# Mutations in a minibinder against a Bacteroidota VWFA domain-containing protein

The surface covered by this 67-residue minibinder comprised exposed strands, their connecting loop, and neighboring helices and loops. It belonged to a VWFA domain-containing protein from Bacteroidota.

Target sequence: MSNSNSKQWSSATPGYIIFLVDQSGSMAEKYAENKNKAEFTSLVINRTINELVNTNSDGEKVKDRVFVSIIGYGGKGGNSVDDVRSDYLSSFADNPLRIEKLKKKVSDGAGGLIEIDEEMPIFIEPLANGLTPMGDALSFAKQLIEGWLQKKPENPAPVIINVSDGMPYSGNNGNELNKALTVAKEIMAFQTTDGNPLIFNAHIGNGVPESMFEDSEAALYDDHAKFLFSISSSIPAAYKAAAGKHGLSVKENSRGFVSNAKPETLIQFINFGSSGGSDRIA

Starting binder: GRRFEFRLRPTLDFRKEKDRFVRFLRDFFAGDPFRRKYKFIIVDPDGREFFGEFDLDTLEFRYRRLN

In silico complex, binder last:
């Protein structure tokens, strides 16, 4: 545990974050701030990538300390897996789909004004259509991890952040669920020089009741929460410190998942999962 | 993260009135419960550009000139 997921994410040995994003039809349901689940999830992912760009910028250059894949499942093909975008941070920074601009004027405290330009680059669009082929998405992520580590065998262990509002389903009852369970375990058992790849899972819901970072499957009585537990990694030490910085409490044996997340909790969770752990991106 | 650019007017010279500018930054960023460290651009009235860094927890502010 103490030697796992401890390597620094650097331009020489970048980290790898894989977002798996549920784009199924249920993601069109209302969620927060006059947004549906797909819109809110896209907003959070866009903000998260912008934060990674910003924290890895020196004002002139974006350091490529992180490679990011955004993989949609369901959505585009209705029951398919789509590599929406895979890039280093500098490429995201240079090639947004568009930039939304907000201008503000605030008091400077001395009778004048400070004019503020806020830019919000958009890298992905929301999509809500079709089924939930989560097993296929995990299978694709496994292939990405294998290919990445084949070329970069000494790099930090990759991190998957899976965001969904439902159980795996691709038209054959049980098959996609069993695939998700099997493939997730294969990913989490894969050996790297930095321990195992991580899978963190966020389930989008209404927060009644919200369950986060549980450390025992036996204490869970909801089948969906048991599923999330079974496909989620234990939280490594570096991420425990990061959780605290994002206002999240973790137990010694907490698994990295949230069931039935409220909007605020989803933001906190994705910030936690994309942090690379405390002080590891440099 | 969002990219911020602060354009100042002659009423505030942030280099001479660093404490006032730090208080502005604290108040401006106080509503963000998920971030503690910020990076931004400052443009003074003469068109000088600076790269700024601010830590909401320690109130430490650092800057360097870009042009």
């Amino acid at each position: 545990m103490s030697n796992s997921n401890s390597k620094q994410w650097s331009s020489a040995t970048p980290g790898y974050i894989i977002f798996l994003v549920d784009q199924s039809g249920s993601m069109a349901e209302k969620y927060a701030e006059n947004k549906n689940k797909a819109e809110f999830t896209s907003l959070v992912i866009n903000r998260t990538i912008n934060e990674l760009v910003n924290t890895n910028s020196d004002g002139e250059k974006v350091k490529d300390r992180v490679f990011v894949s955004i993989i949609g499942y369901g959505g585009k093909g209705g029951n398919s897996v789509d590599d929406v975008r895979s890039d280093y941070l500098s490429s995201f920074a240079d090639n947004p789909l568009r930039i939304e601009k907000l201008k503000k004027k605030v008091s400077d405290g001395a009778g004048g004004l400070i004019e503020i330009d806020e830019e919000m680059p958009i890298f992905i669009e929301p999509l809500a259509n079709g089924l939930t082929p989560m097993g296929d998405a995990l299978s694709f992520a496994k292939q990405l991890i294998e290919g990445w580590l084949q070329k970069k065998p000494e790099n930090p262990a990759p991190v998957i952040i899976n965001v969904s509002d439902g159980m795996p389903y691709s038209g054959n009852n049980g098959n996609e669920l069993n695939k998700a369970l099997t493939v997730a375990k294969e990913i989490m058992a894969f050996q790297t020089t930095d321990g195992n790849p991580l899978i963190f899972n966020a389930h989008i819901g209404n927060g009644v009741p919200e369950s986060m970072f549980e450390d025992s499957e036996a204490a869970l009585y909801d089948d969906h929460a048991k599923f999330l537990f079974s496909i989620s990694s234990s939280i490594p030490a570096a991420y425990k410190a990061a959780a605290g910085k994002h206002g999240l409490s973790v137990k010694e044996n907490s698994r990295g998942f949230v069931s039935n997340a409220k909007p605020e909790t989803l933001i906190q969770f994705i910030n936690f999962g994309s942090s690379g752990g405390s002080d590891r991106i440099a | 993260g969002r990219r911020f650019e602060f354009r100042l007017r002659p009423t505030l010279d942030f280099r001479k009135e660093k404490d006032r500018f730090v208080r502005f930054l604290r108040d401006f960023f106080a509503g963000d419960p998920f971030r503690r460290k910020y990076k931004f651009i400052i443009v003074d009235p003469d068109g000088r550009e600076f790269f700024g860094e601010f830590d909401l927890d320690t109130l430490e502010f650092r800057y360097r000139r870009l042009n």

All structures and effects were computed rather than measured, with each effect reflecting a model's assessment of the predicted interface. Each design mutated the current lead, initially the starting binder.

## Design 1: Thr11 to Asn

Thr11, in a binder loop, lay at the edge of target Asp108 and Gly112. Its mutation to Asn was predicted to weaken binding. The variant could not be placed reliably, so its contacts offered no explanation.

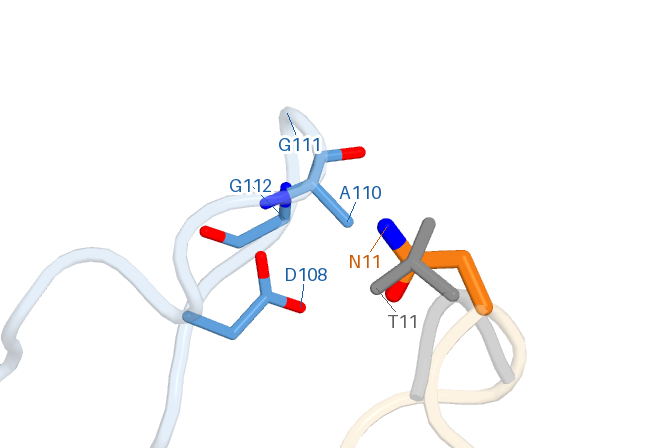
Thr11 (gray) to Asn (orange), overlaid on the earlier pose, with target Asp108, Ala110 and Gly112 (blue). Here and below, any dashes link polar atoms that lie close in one sampled model; some don't hold up in repeat predictions, and the text doesn't count them.

## Design 2: Glu5 to Thr, Arg9 to Ser

Glu5, in the binder's first strand, grazed target Asp117, while loop residue Arg9 grazed target Leu113 and Glu115. With Thr and Ser in their places, predicted binding was stronger, and this design became the current lead.

Thr5 and Ser9 formed backbone hydrogen bonds with target Asp117 and Leu113, respectively. Better pairing between the two proteins' strands was a likely cause, although neither mutation was tested alone.

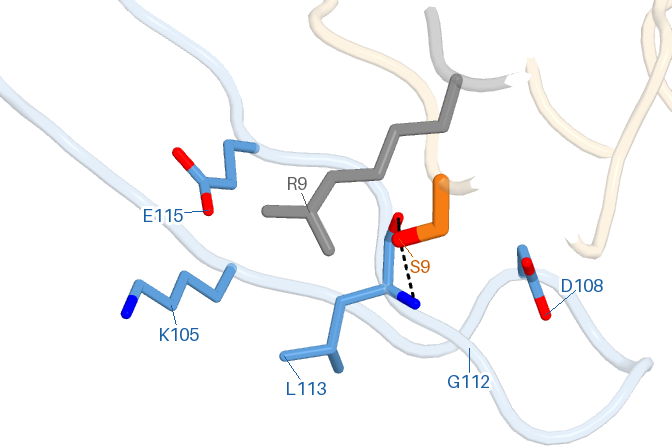
Arg9 to Ser, with target Gly112, Leu113 and Glu115.

## Design 3: Phe6 to Asp, Phe24 to Tyr

Phe6, in the first strand, and Phe24, in the helix, both rested on target Ile114 and Ile116, and Phe24 also reached target Val106. The calculation strongly disfavored the double mutation and gave no reliable pose. A carboxylate or hydroxyl would be costly to bury against this hydrophobic patch, so either might have contributed.

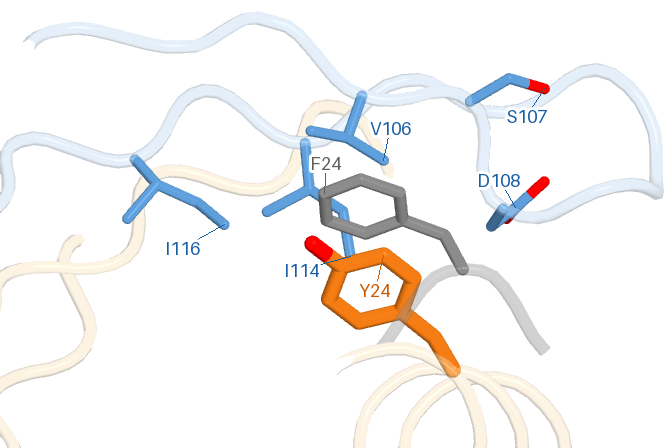
Phe24 to Tyr, with target Val106, Ile114 and Ile116.

## Design 4: Phe4 to Arg, Phe28 to Leu, Phe34 to Asn

Strand residue Phe4 touched target Glu118, helix residue Phe28 touched target Ile116, and loop residue Phe34 lay against target Arg47 and Ile267. The predicted effect of replacing all three was negative.

Arg4 gained a salt bridge to target Glu118 and Leu28 still reached Ile116, but Asn34 lost the ring's contacts, and binder Phe24 separated from Ile116. The lost packing probably outweighed the new charge pair.

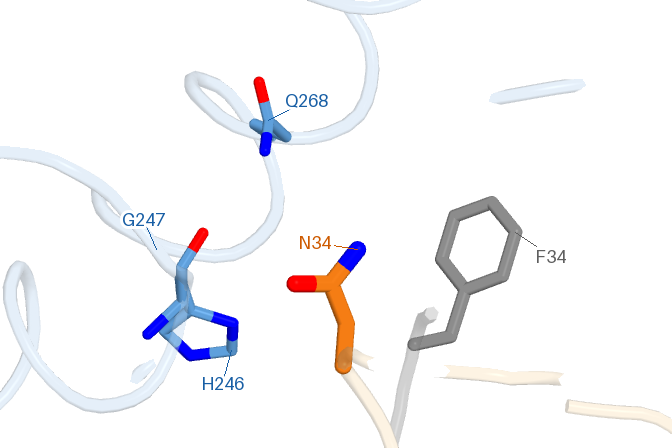
Phe34 to Asn, with the old binder overlaid on the new pose near target His246, Gly247 and Gln268.

## Design 5: Arg3 to His, Lys18 to Glu, Phe24 to Ile

Strand residue Arg3 paired through its backbone with target Glu119. In the helix, Lys18 had no consistent partner, while Phe24 covered target Val106, Ile114 and Ile116. Together the mutations were predicted to strengthen binding, and all were carried forward.

His3 preserved the pairing, Glu18 remained without a steady contact, and Ile24 rested on target Asp108 and Ile114. Binder Ser9 switched its hydrogen bonding from target Leu113 to Asp108, and binder Phe28 reached target Lys104. This repacking may have helped, but no single mutation could be credited.

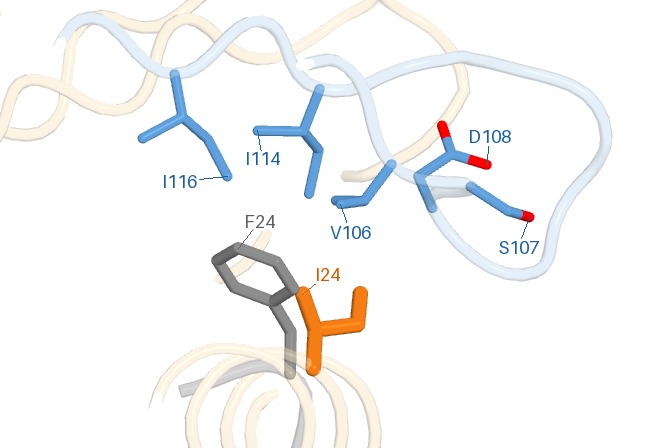
Phe24 to Ile, with target Val106, Asp108, Ile114 and Ile116.

## Design 6: Arg7 to His, Ile24 to Glu

Strand residue Arg7 paired with target Glu115 and formed a salt bridge to target Asp117, while Ile24 touched target Asp108 and Ile114. Predicted binding was weaker after these mutations.

His7 kept the pairing but exchanged the salt bridge for a hydrogen bond. Glu24 kept both neighbors, placing a negative charge beside an acid and a hydrophobic side chain. Either change could explain the loss.

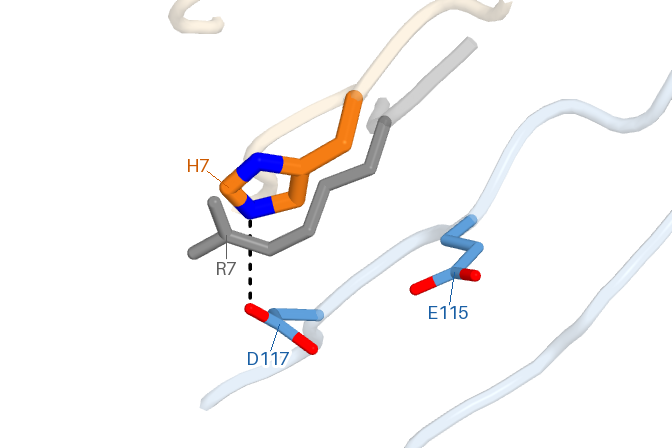
Arg7 to His, with target Glu115 and Asp117.

## Design 7: Arg35 to Ala

Loop residue Arg35 lay against target Glu51 and Asn54, forming a salt bridge with the former. Truncation to Ala was strongly favored by the calculation, and this design became the current lead.

Ala35 still touched Glu51, and the backbone of binder Arg2 gained a hydrogen bond to target Asn54. Despite its salt bridge, the long side chain may have crowded this target helix and kept the binder's amino terminus from settling there.

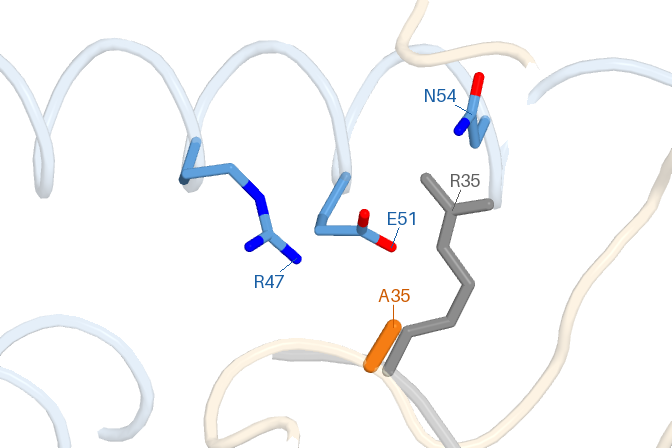
Arg35 to Ala, with target Arg47, Glu51 and Asn54.

## Design 8: Phe28 to Trp

Phe28 extended from the binder helix to target Lys104 and Ile116. Trp left predicted binding essentially unchanged and was not retained. The larger ring kept both contacts and added target Val106, apparently without net benefit.

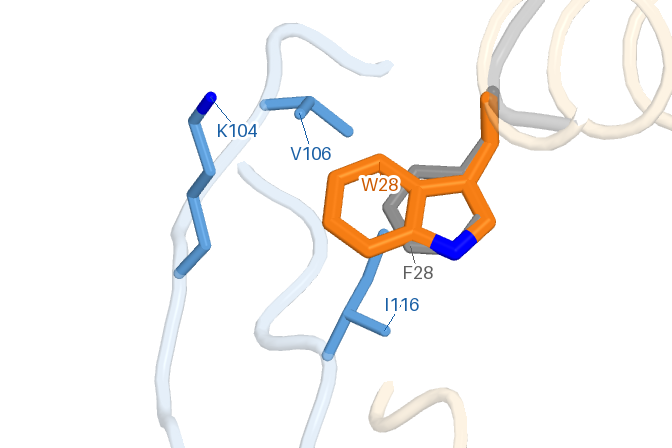
Phe28 to Trp, with target Lys104, Val106 and Ile116.

## Design 9: Arg2 to Asp

Near the amino terminus, Arg2 touched target Met120 and the like-charged Arg47, hydrogen-bonded to target Asn54, and formed a salt bridge with target Glu118. Asp was predicted to weaken binding greatly.

Asp2 only brushed target Asn50 and Asn54, and binder Ala35 lost contact with target Glu51. The short acid presumably lacked both the reach for packing and the charge to complement Glu118.

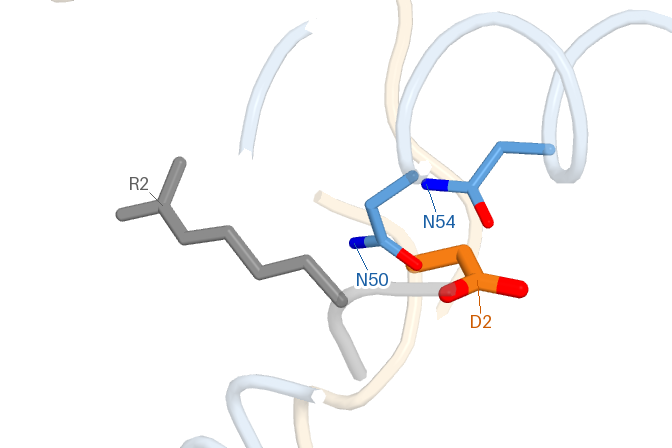
Arg2 to Asp, with the old binder overlaid on the new pose near target Asn50 and Asn54.

## Design 10: Gly1 to Val, Ala35 to Asn, Lys39 to Gln

Terminal Gly1 skimmed target Val53 and nearby residues, Ala35 touched target Glu51, and Lys39, in the second strand, hydrogen-bonded to the backbone of target Ser57. The predicted effect of the three mutations was strongly negative.

Val1 packed against Val53 and Asn35 bonded to Glu51, but Gln39 lost the Ser57 bond. Binder Arg2 lost its hold on target Arg47 and Asn54, and binder Asp32 its salt bridge to Arg47. Added bulk may again have crowded the target helix.

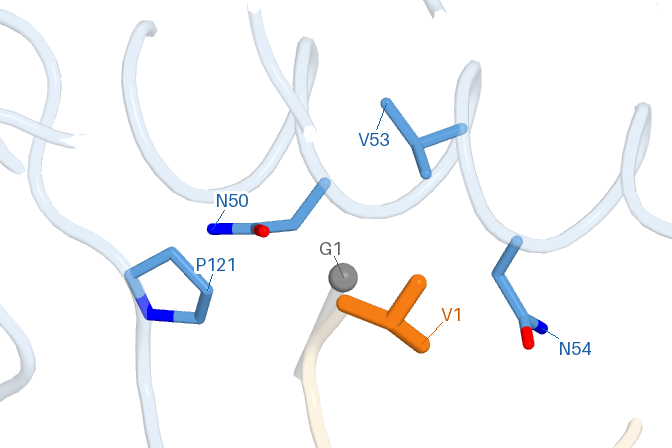
Gly1 to Val, with target Asn50, Val53, Asn54 and Pro121.

## Design 11: Leu12 to Lys

Loop residue Leu12 rested on target Asp108. Its mutation to Lys was disfavored by the calculation. Rather than pairing with the acid, Lys12 bonded to the backbone of target Ala110, and the pose shifted, costing binder Arg2 contacts. Nonpolar packing here probably helped position the binder.

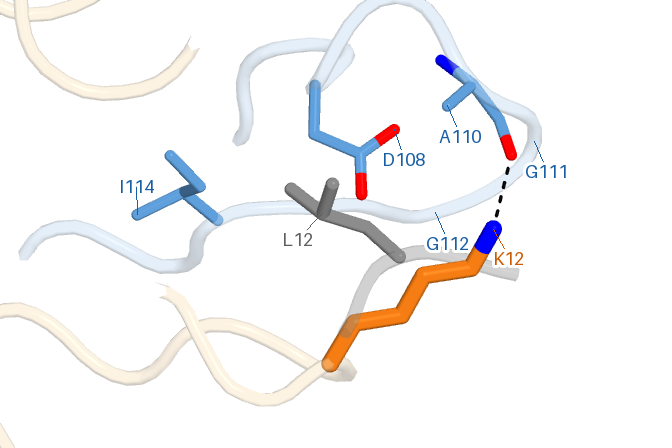
Leu12 to Lys, with target Asp108, Ala110 and Ile114.

## Design 12: Leu8 to Ile, Leu12 to Phe, Pro33 to Leu

These three loop residues touched target Ile114, Asp108 and Ile267, respectively, and the Pro33 backbone bonded to target Asn271. Predicted binding was about the same with the mutations, so the current lead stood.

Those contacts persisted, while Phe12 added target Ile114 and Leu33 added target Glu264. The positions seemed to tolerate hydrophobic exchanges, at least in combination.

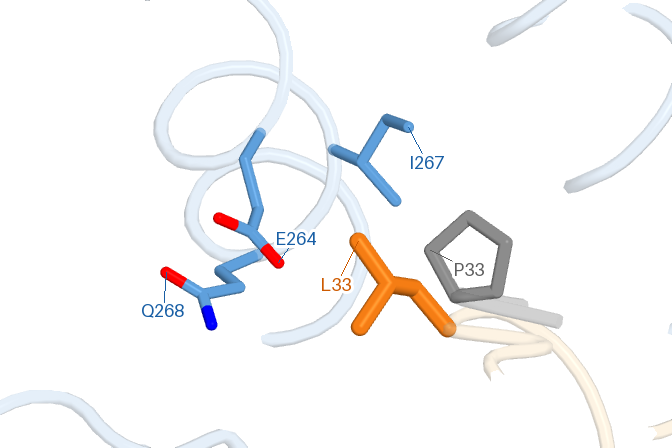
Pro33 to Leu, with target Glu264, Ile267 and Gln268.

## Design 13: Arg2 to Glu, Leu12 to Lys

Arg2 linked target Arg47, Asn54, Glu118 and Met120, while Leu12 touched target Asp108. Predicted binding was far weaker when both were replaced.

The pose shifted, with Glu2 against target Gly59 and Lys12 bonded to the backbone of target Ala110. Binder Thr5 now paired with target Glu119 instead of Asp117. Because Lys12 alone had cost less, the charge reversal probably added to the loss.

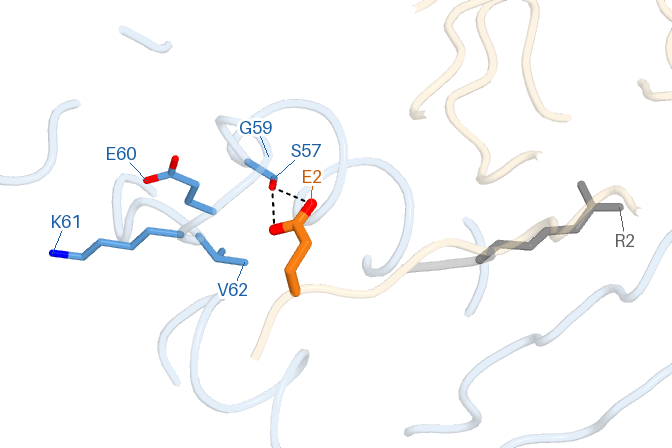
Arg2 to Glu, with the old binder overlaid on the new pose near target Ser57, Gly59 and Glu60.

## Design 14: Phe4 to Leu, Phe21 to Ala, Phe28 to Asp

Phe4 lay on target Glu118, helix residue Phe21 grazed target Ile114, and Phe28 covered target Lys104 and Ile116. The calculation strongly disfavored this combination.

Leu4 kept its contact and Ala21 had no steady partner. Asp28 formed a salt bridge with Lys104 but left Ile116. Lost hydrophobic cover was a plausible cause, although the mutations were not separated.

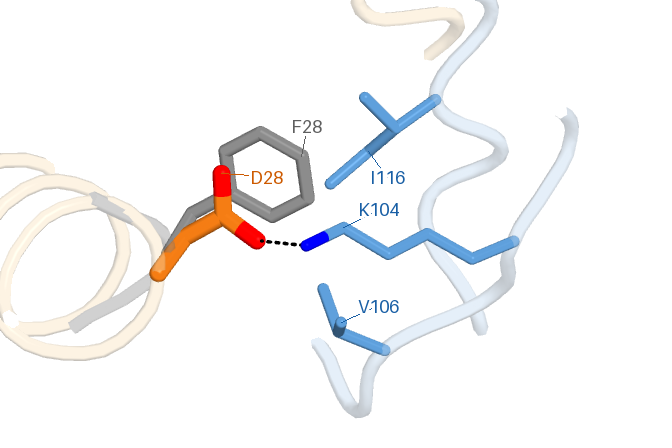
Phe28 to Asp, with target Lys104, Val106 and Ile116.

## The mutations carried forward

Design 7 was best overall, with a confidently modelled interface and far stronger predicted binding than the start. It combined Arg3 to His, Glu5 to Thr, Arg9 to Ser, Lys18 to Glu, Phe24 to Ile and Arg35 to Ala.

Final binder: GRHFTFRLSPTLDFRKEEDRFVRILRDFFAGDPFARKYKFIIVDPDGREFFGEFDLDTLEFRYRRLN

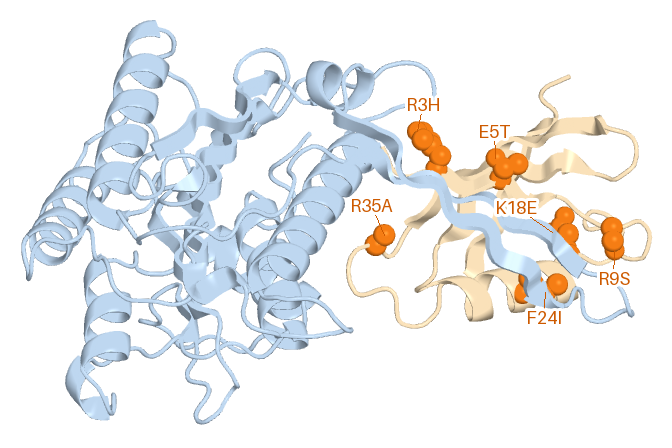
The final complex, with the target pale blue, the binder pale orange and the mutated side chains as orange spheres.

The predictions favored a binder strand paired through positions 3, 5 and 7 with target Glu119, Asp117 and Glu115, followed by small polar residues at 9 and 11. Arginines at 2 and 7 complemented the acidic target strand. Favored designs kept hydrophobic side chains at 6, 8, 24 and 28 over target Ile114 and Ile116, at 12 beside target Asp108, and at 34 against target Ile267, with a small residue at 35.

The predictions disfavored designs with an acid at position 2, Lys at 12, polar groups on the hydrophobic patches, or added bulk near target Glu51 and Asn54. New salt bridges did not rescue designs that had lost packing.